Researcher: How can a nanobody grip a surface that mixes greasy side chains with charged ones, which are costly to pull away from water? The target is a GTPase from Alphaproteobacteria.

Target sequence: MTSFVHLIEGDSAEARRARIADLARSSRNPPLILTETGDVPCTPLDWLMGPGCTCCLPDSHPRQRLLRAASQPLAMRILIDAGPPAVADRIIAILRAMPVRLHISILGT

Starting binder: EVQLVESGGGLVQPGGSLRLSCAASGSIANMLLMAWYRQAPGKGRELVAGILSDGYTGYADSVKGRFTISRDNAKNTLYLQMNSLRPEDTAVYYCAFLKEGLHPSEDGLYWGQGTLVTVSS

In silico complex, binder last:
């Protein structure tokens, strides 16, 4: 039960959104999309603020959404809008500290 | 412990400008992330803009090109320059600072009390 996480990184928000849309279209199973305009609206910086941030209900925060998806019996495919490389690096550190098994890949734009 | 006080809110006409300030009681040089959030009536609090310790900035799509986040480490102050204001920018604006701990579970999160911005003709 290992979920597959793709972090889309790059300096342009428009380019990251386009890359995510392309990846989502190429999948027969709908992925969980963690972008400002995806399944759970969030920015790359919301990852850093922790689930106690009042911008998101606790169940809607990207960390909590990912943890719930990755705890399912079936493997999940997850796409993350990770922002520029400096933000993406911090998101990776957060993901590696989570109590779930993840296969993490980084995709540029 | 760091205390945060926002100021600079007020009533402004559409198309106008305001600059918000967030004064910290201690050094901001070591903060991992400093951010502005806002909460409109009947809505959840949302990220407006953030600045990372290395200087990278991020903005919500709704404010890109109109708002600018900046900081002054010597004054321990975070700023939000808001231009071309619209009625939908009406909200209470909060600053938030995140200090990195040894582990992510030990991060320190600090919030201000908020400052009201009203954009109305």
């Amino acid at each position: 039960m290992t979920s597959f996480v793709h972090l889309i990184e790059g300096d342009s928000a428009e380019a990251r959104r386009a890359r995510i849309a392309d990846l989502a279209r190429s999948s027969r199973n709908p992925p969980l999309i963690l972008t400002e305009t995806g399944d759970v609206p969030c920015t790359p910086l919301d990852w850093l603020m922790g689930p106690g941030c009042t911008c998101c209900l606790p169940d809607s925060h990207p960390r909590q959404r990912l943890l719930r998806a990755a705890s399912q019996p079936l493997a999940m495919r997850i796409l993350i809008d990770a922002g520029p490389p400096a933000v993406a690096d911090r998101i990776i550190a957060i993901l590696r500290a989570m109590p779930v098994r993840l296969h993490i890949s980084i995709l540029g734009t | 412990e760091v205390q945060l006080v926002e100021s600079g809110g007020g009533l402004v006409q559409p198309g106008g400008s305001l600059r918000l300030s967030c004064a910290a009681s201690g050094s901001i040089a070591n903060m991992l992330l400093m951010a502005w959030y806002r909460q409109a009536p009947g809505k959840g609090r949302e990220l407006v803009a953030g600045i990372l310790s290395d200087g990278y900035t991020g903005y919500a799509d709704s404010v890109k090109g109109r708002f600018t986040i900046s900081r002054d480490n010597a004054k321990n102050t975070l700023y939000l320059q808001m231009n071309s204001l619209r009625p939908e920018d009406t909200a209470v604006y909060y600053c938030a600072f995140l200090k990195e701990g040894l582990h992510p579970s030990e991060d320190g999160l600090y919030w201000g009390q908020g400052t009201l911005v009203t954009v109305s003709s």

Modeller: Every structure, gain, loss and tie here is a computational estimate, not a measurement. Numbering runs sequentially along each chain, without an antibody scheme, and all swaps are in the binder. The starting design has no reliable bound pose.

Researcher: With Gly50Ala in CDR2, does the binder become less sticky?

Modeller: Yes, it is predicted to be less sticky. Neither version has a trustworthy pose, so contacts cannot explain why.

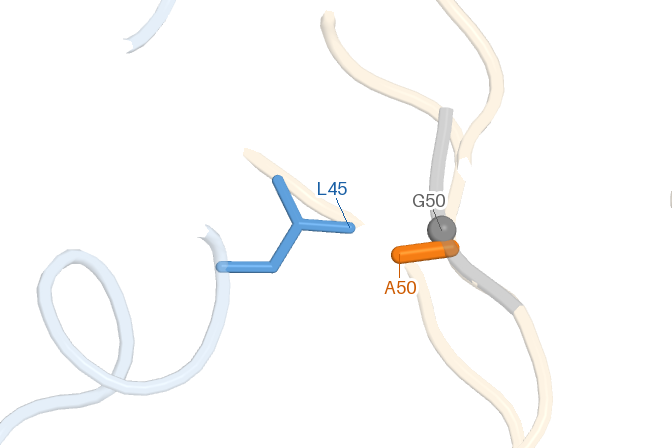
Gly50Ala, with the old residue gray, the new one orange and target Leu45 blue. Only one of the repeated predictions is pictured each time, with dashes for its possible hydrogen bonds; only those that persist from model to model count as bonds in the text.

Researcher: Should Tyr56Asn, also in CDR2, bind worse than the running best?

Modeller: Yes, worse by prediction, again without a dependable pose to interpret. The starting design stays.

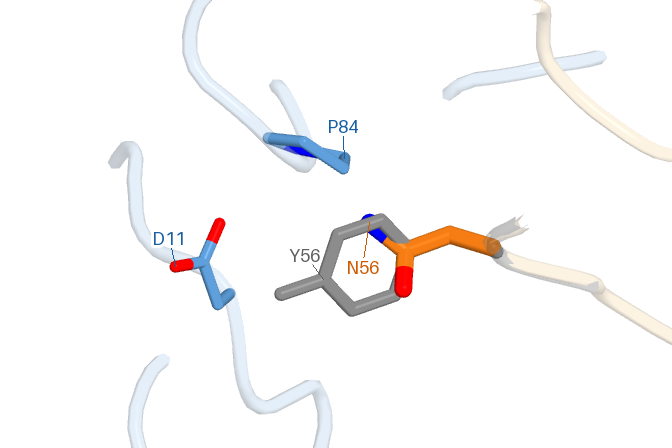
Tyr56Asn near target Asp11 and Pro84, with the old binder overlaid on the new pose.

Researcher: Does Gly58Met outperform the running best?

Modeller: Yes, by a large predicted margin, and it is carried forward. A credible pose appears, with this CDR2 methionine against target Pro44 and Leu45. It plausibly supplies a hydrophobic anchor where glycine has no side chain to offer.

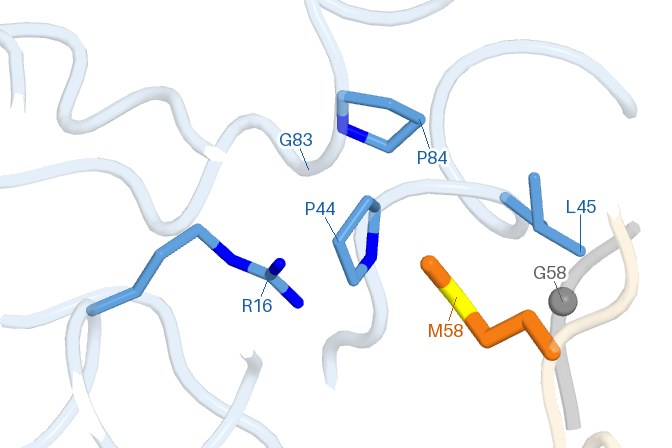
Gly58Met with target Pro44, Leu45 and Pro84.

Researcher: Would Tyr56Trp tighten or loosen the grip?

Modeller: Tighten it, in the model, so it is kept. Tyrosine hydrogen-bonds to the target's Asp11 backbone and touches its Pro84. Tryptophan gives up that bond but reaches both Pro84 and Leu45, while binder Met58 gains target Thr43. Broader nonpolar contact seems worth the trade.

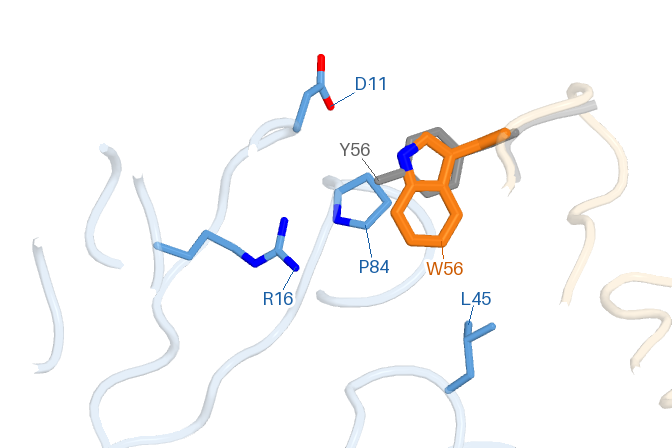
Tyr56Trp with target Asp11, Leu45 and Pro84.

Researcher: Does Met58Trp make the binder less sticky?

Modeller: Yes, computed binding weakens, so methionine stays. Tryptophan hydrogen-bonds to target Glu36 but leaves Pro44. Elsewhere, binder Tyr37, Asp61 and Trp111 lose their respective contacts with target Asp46, Arg17 and Met49, suggesting that the rigid ring displaces the framework.

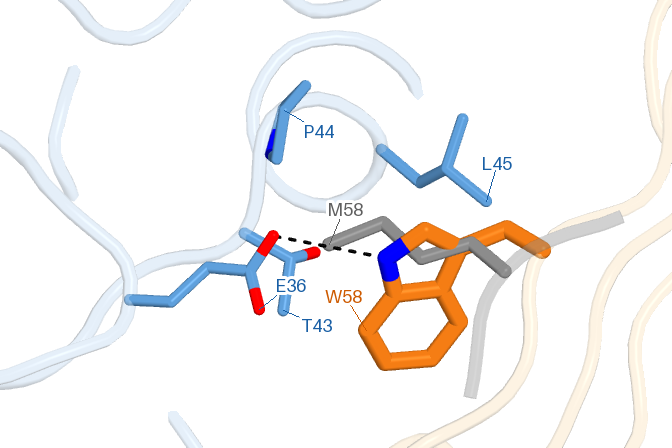
Met58Trp with target Glu36, Thr43, Pro44 and Leu45.

Researcher: Should the Asp107Glu candidate bind worse?

Modeller: Yes, it is predicted to bind worse. This CDR3 aspartate forms a salt bridge with target Arg90, whereas glutamate only grazes target Gly50 and Pro51. Binder Glu100 also stops packing against Arg90. The charge is unchanged, so length probably matters.

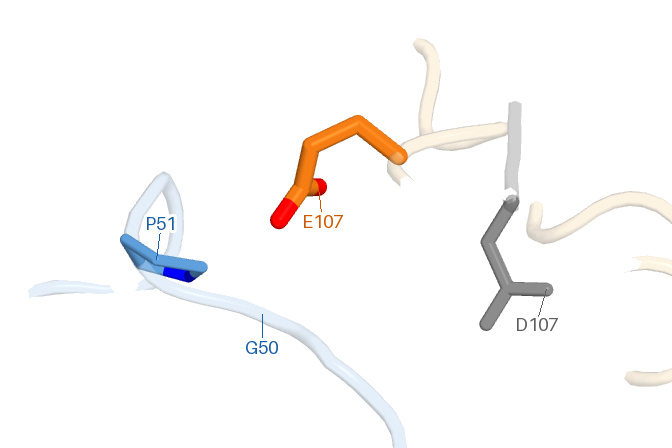
Asp107Glu near target Gly50 and Pro51, with the old binder overlaid on the new pose.

Researcher: Does Leu33Met/Glu100Asp outperform the running best?

Modeller: No, it is predicted to underperform badly. In CDR1, methionine keeps target Leu45 and Met49 but loses Leu48. In CDR3, aspartate loses glutamate's packing and salt bridge with target Arg90. Binder Asp107 loses its bridge too, and binder Pro104 leaves target Ile94. Neither swap can be blamed alone.

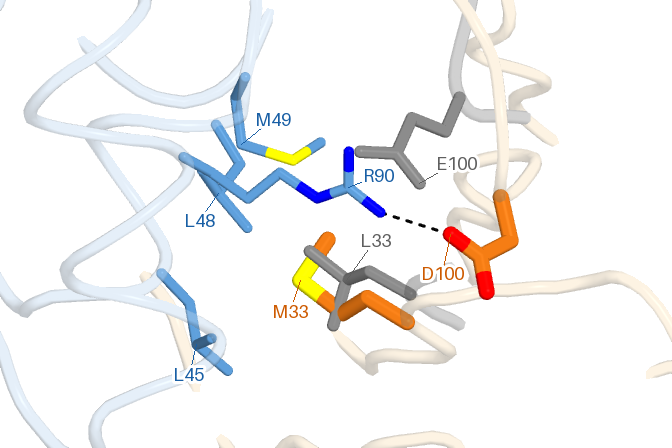
Leu33Met/Glu100Asp with target Leu45, Leu48, Met49 and Arg90.

Researcher: Would Leu32Phe in CDR1 tighten or loosen the grip?

Modeller: The modelled grip tightens, and the swap joins the running best. Leucine rests against target Arg90, while phenylalanine meets target Leu48 and Ala86. Those nonpolar partners may suit the ring well enough to offset binder Trp56 losing target Leu45.

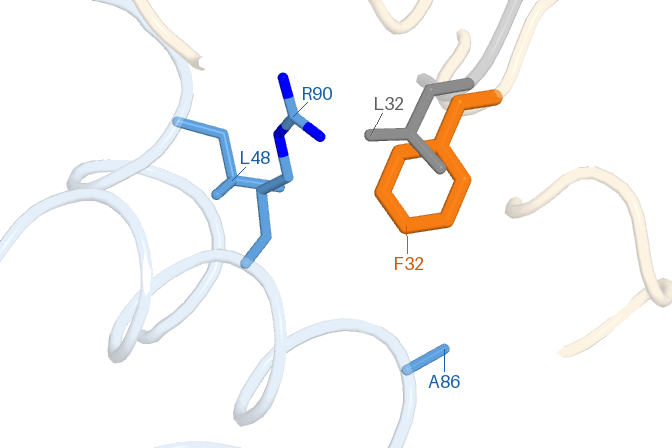
Leu32Phe with target Leu48, Ala86 and Arg90.

Researcher: Is the binder less sticky with Ala35Tyr?

Modeller: Yes, far less, by prediction. This alanine at the end of CDR1 makes no stable target contact, yet tyrosine leaves no reliable pose. There may be too little room for a ring.

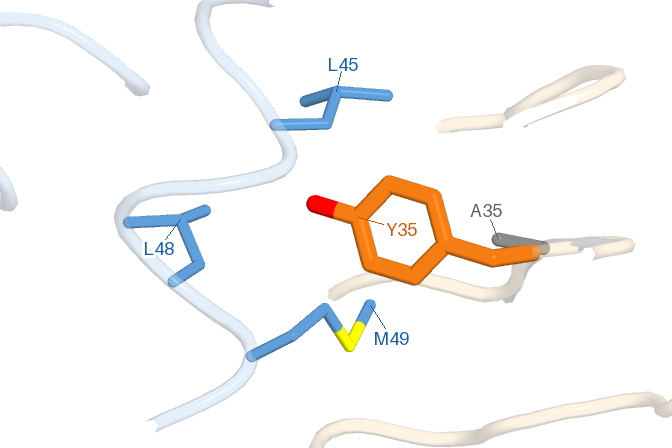
Ala35Tyr overlaid on the earlier pose, with target Leu45, Leu48 and Met49.

Researcher: Should Gly101Tyr/Pro104Ile in CDR3 bind worse?

Modeller: Yes, weaker binding is expected. Glycine's backbone hydrogen bond to target Arg90 gives way to a glancing touch, and isoleucine loses proline's contacts with target Ala93 and Ile94. Binder Glu100's packing and Asp107's salt bridge with Arg90 also go. Either swap could reshape the loop.

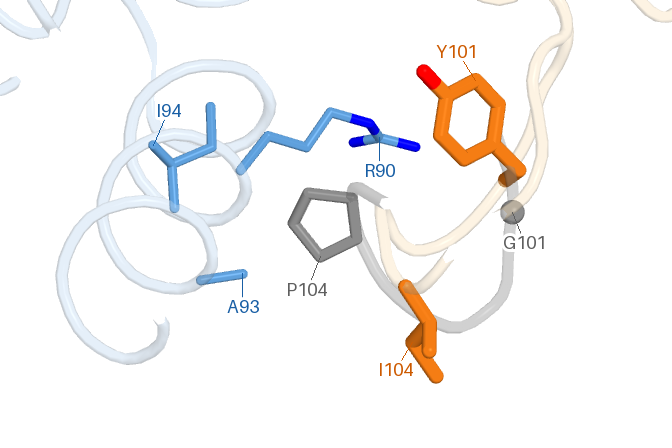
Gly101Tyr/Pro104Ile with target Arg90, Ala93 and Ile94.

Researcher: Does Ala35Leu outperform the running best?

Modeller: No, its predicted binding falls far short. Leucine reaches target Leu45 and Met49, but binder Phe32 loses target Leu48 and Ala86. Together with the tyrosine result, this suggests that position 35 needs to stay small.

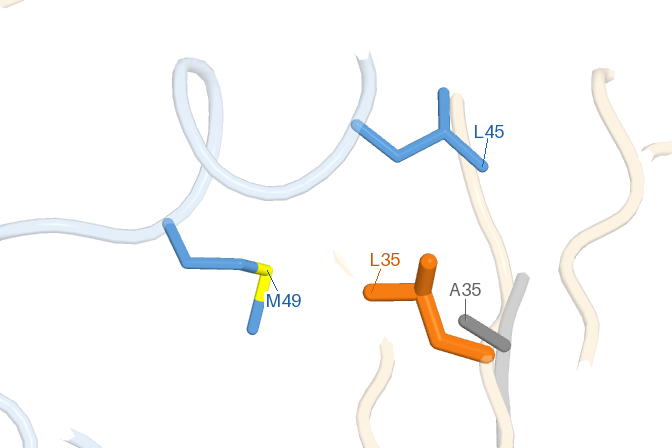
Ala35Leu with target Leu45 and Met49.

Researcher: Would Leu52Phe tighten or loosen the grip?

Modeller: Loosen it greatly, in the model. This CDR2 leucine sits against target Val87, and with phenylalanine the pose becomes uncertain. The ring may be too bulky there.

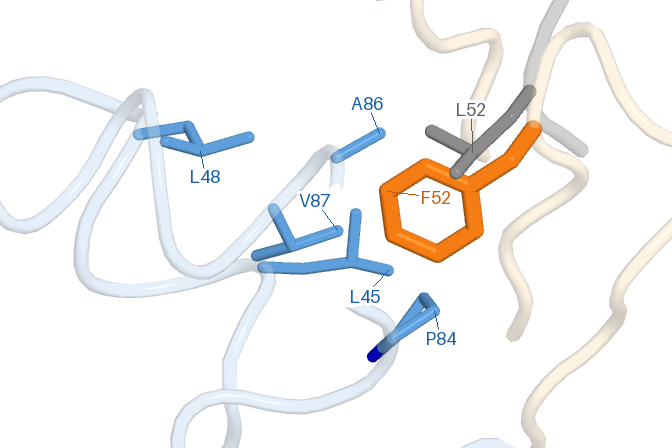
Leu52Phe with target Leu45, Pro84 and Val87.

Researcher: Does Gly50Phe make the binder less sticky?

Modeller: Yes, predicted binding drops sharply. Glycine just brushes target Leu45, and phenylalanine leaves no convincing pose. Since alanine also fares worse, any side chain here may be unwelcome.

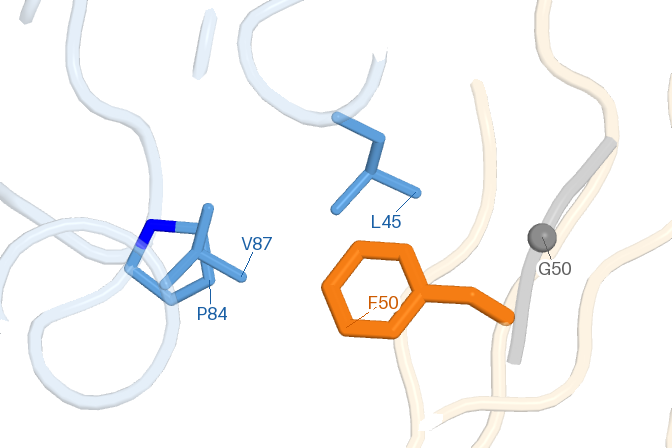
Gly50Phe with target Leu45, Pro84 and Val87.

Researcher: Should Glu100His bind worse than the running best?

Modeller: No, about the same by prediction, so glutamate stays. Histidine replaces the packing and salt bridge at target Arg90 with a hydrogen bond. A negative charge here appears dispensable.

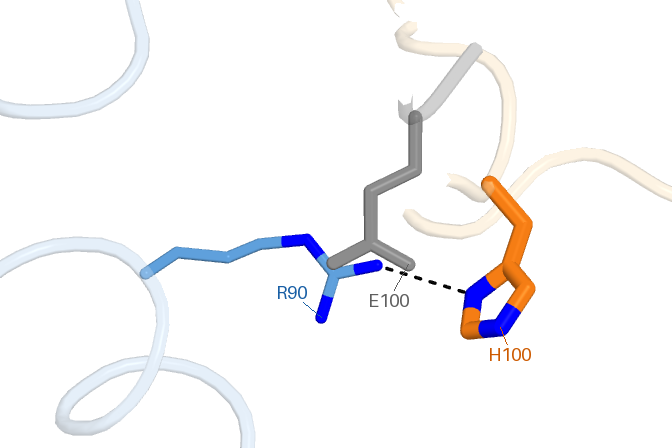
Glu100His with target Arg90.

Researcher: Does the Leu33Ile/Leu52Ile candidate outperform the running best?

Modeller: No, they are predicted to perform alike, and both leucines stay. Binder Ile33 keeps target Leu45 and Leu48 and adds Met49, binder Ile52 keeps target Val87, and binder Trp56 regains target Leu45. Similar size and greasiness seem to preserve the fit.

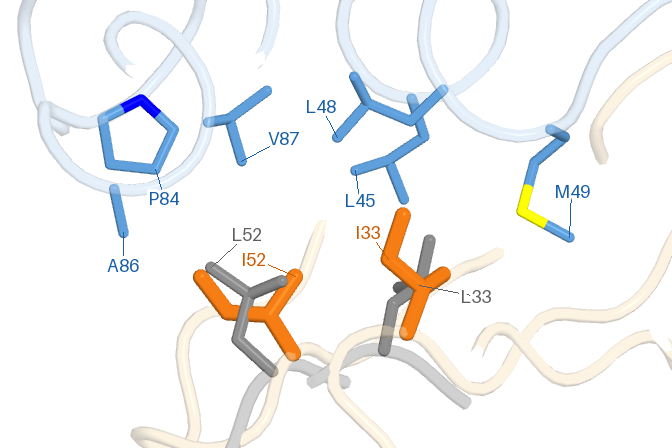
Leu33Ile/Leu52Ile with target Leu45, Leu48, Met49 and Val87.

Researcher: Would Leu98Met/Glu100Lys in CDR3 tighten or loosen the grip?

Modeller: Tighten it, by prediction, and both swaps carry forward. Methionine keeps leucine's contact with target Leu48 and adds target Arg90. Lysine loses the salt bridge but still lies against that arginine, perhaps through its hydrocarbon stem. Their contributions cannot be separated.

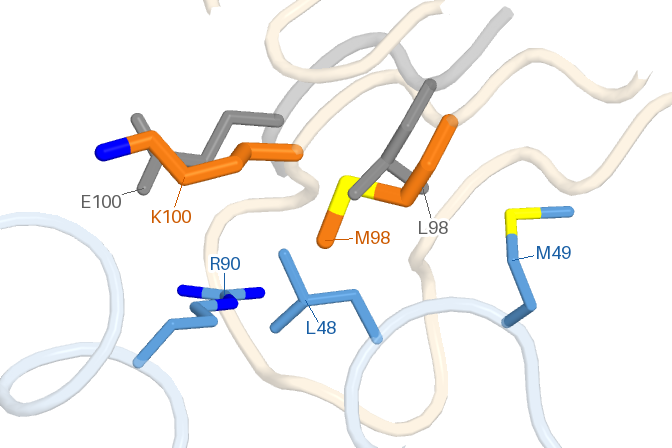
Leu98Met/Glu100Lys with target Leu48, Met49 and Arg90.

Researcher: Is the binder less sticky with Gly101Leu/Leu102Met?

Modeller: Yes, far less in the model. Glycine's backbone bond and Leu102's light touch on target Arg90 vanish. Binder Met98 and Lys100 also leave that arginine, although binder Phe32 gains it. The loop may need glycine's flexibility, but neither swap is isolated.

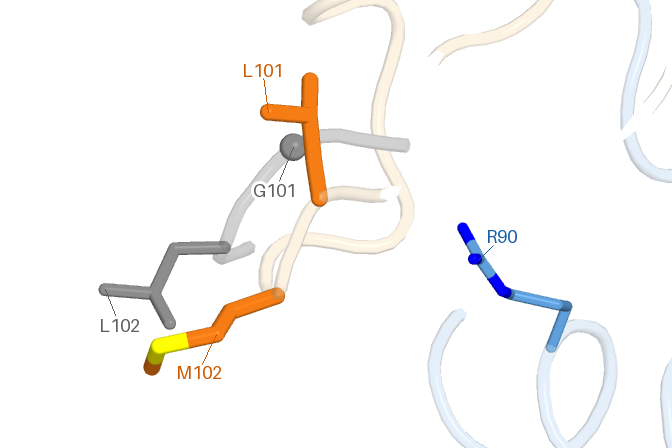
Gly101Leu/Leu102Met with target Arg90.

Researcher: Should Pro104Phe bind worse?

Modeller: Yes, computed binding is worse. The side chain's contacts shift from target Ala93 and Ile94 to Ile94 and Ala97. Binder Phe32 gains target Arg90 and binder Trp111 gains target Cys53, but Phe32 loses target Leu48, and neighbouring Leu33 loses target Leu48 and Met49. The new contacts apparently cannot repay that disturbance.

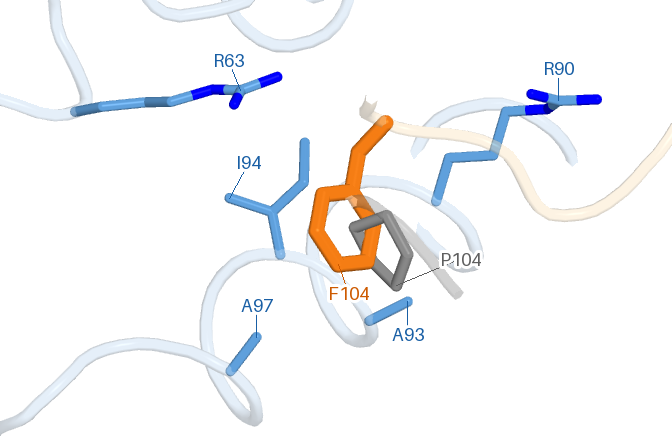
Pro104Phe with target Ala93, Ile94 and Ala97.

Researcher: Does Asp107Glu, now alongside Phe32, Met98 and Lys100, outperform the running best?

Modeller: No, it is predicted to underperform severely. Glutamate loses the salt bridge to target Arg90 and finds no lasting partner. Binder Met98, Lys100 and Gly101 lose their holds on that arginine too, though binder Phe32 gains one. The shorter aspartate may position Arg90 for the whole loop.

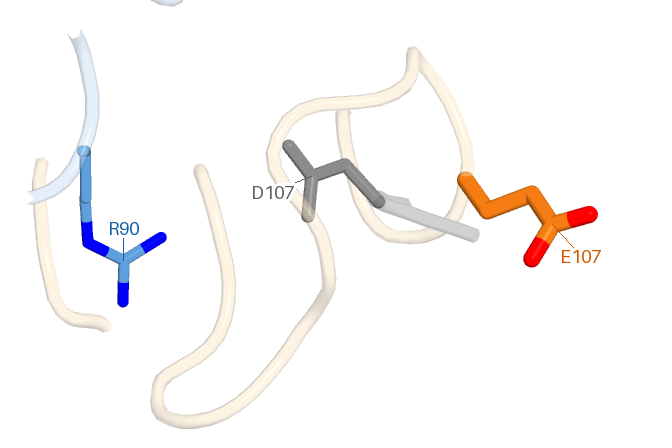
Asp107Glu with target Arg90.

Researcher: Which design is best overall?

Modeller: The one carrying Leu32Phe/Tyr56Trp/Gly58Met/Leu98Met/Glu100Lys. It has a confidently modelled interface and is predicted to bind far better than the start.

Final binder: EVQLVESGGGLVQPGGSLRLSCAASGSIANMFLMAWYRQAPGKGRELVAGILSDGWTMYADSVKGRFTISRDNAKNTLYLQMNSLRPEDTAVYYCAFMKKGLHPSEDGLYWGQGTLVTVSS

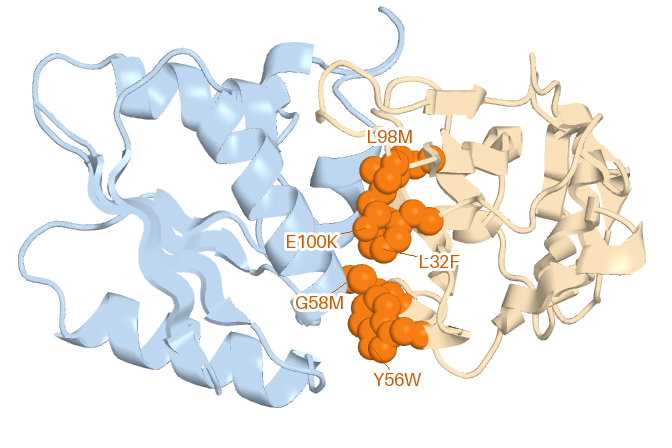
The final complex, with the target pale blue, the binder pale orange and the changed side chains as orange spheres.

Researcher: What does this target want from a binder?

Modeller: The predictions favor fitted hydrophobic cover over target Pro44, Leu45, Leu48, Met49, Pro84, Ala86 and Val87. On the binder, that means methionine at 58, aromatic rings at 32 and 56, and leucine or isoleucine at 33 and 52. Framework Tyr37 and Asp61 add polar links to target Asp46 and Arg17.

Around target Arg90, they favor binder Asp107 for the salt bridge, Gly101 for a backbone bond, and the Met98/Lys100 pair for packing, with Pro104 resting farther along the same target helix. Position 100 need not be acidic.

They disfavor enlarging binder Ala35 or Gly50, putting aromatic rings at 52, 58 or 104, and lengthening Asp107 even by one carbon.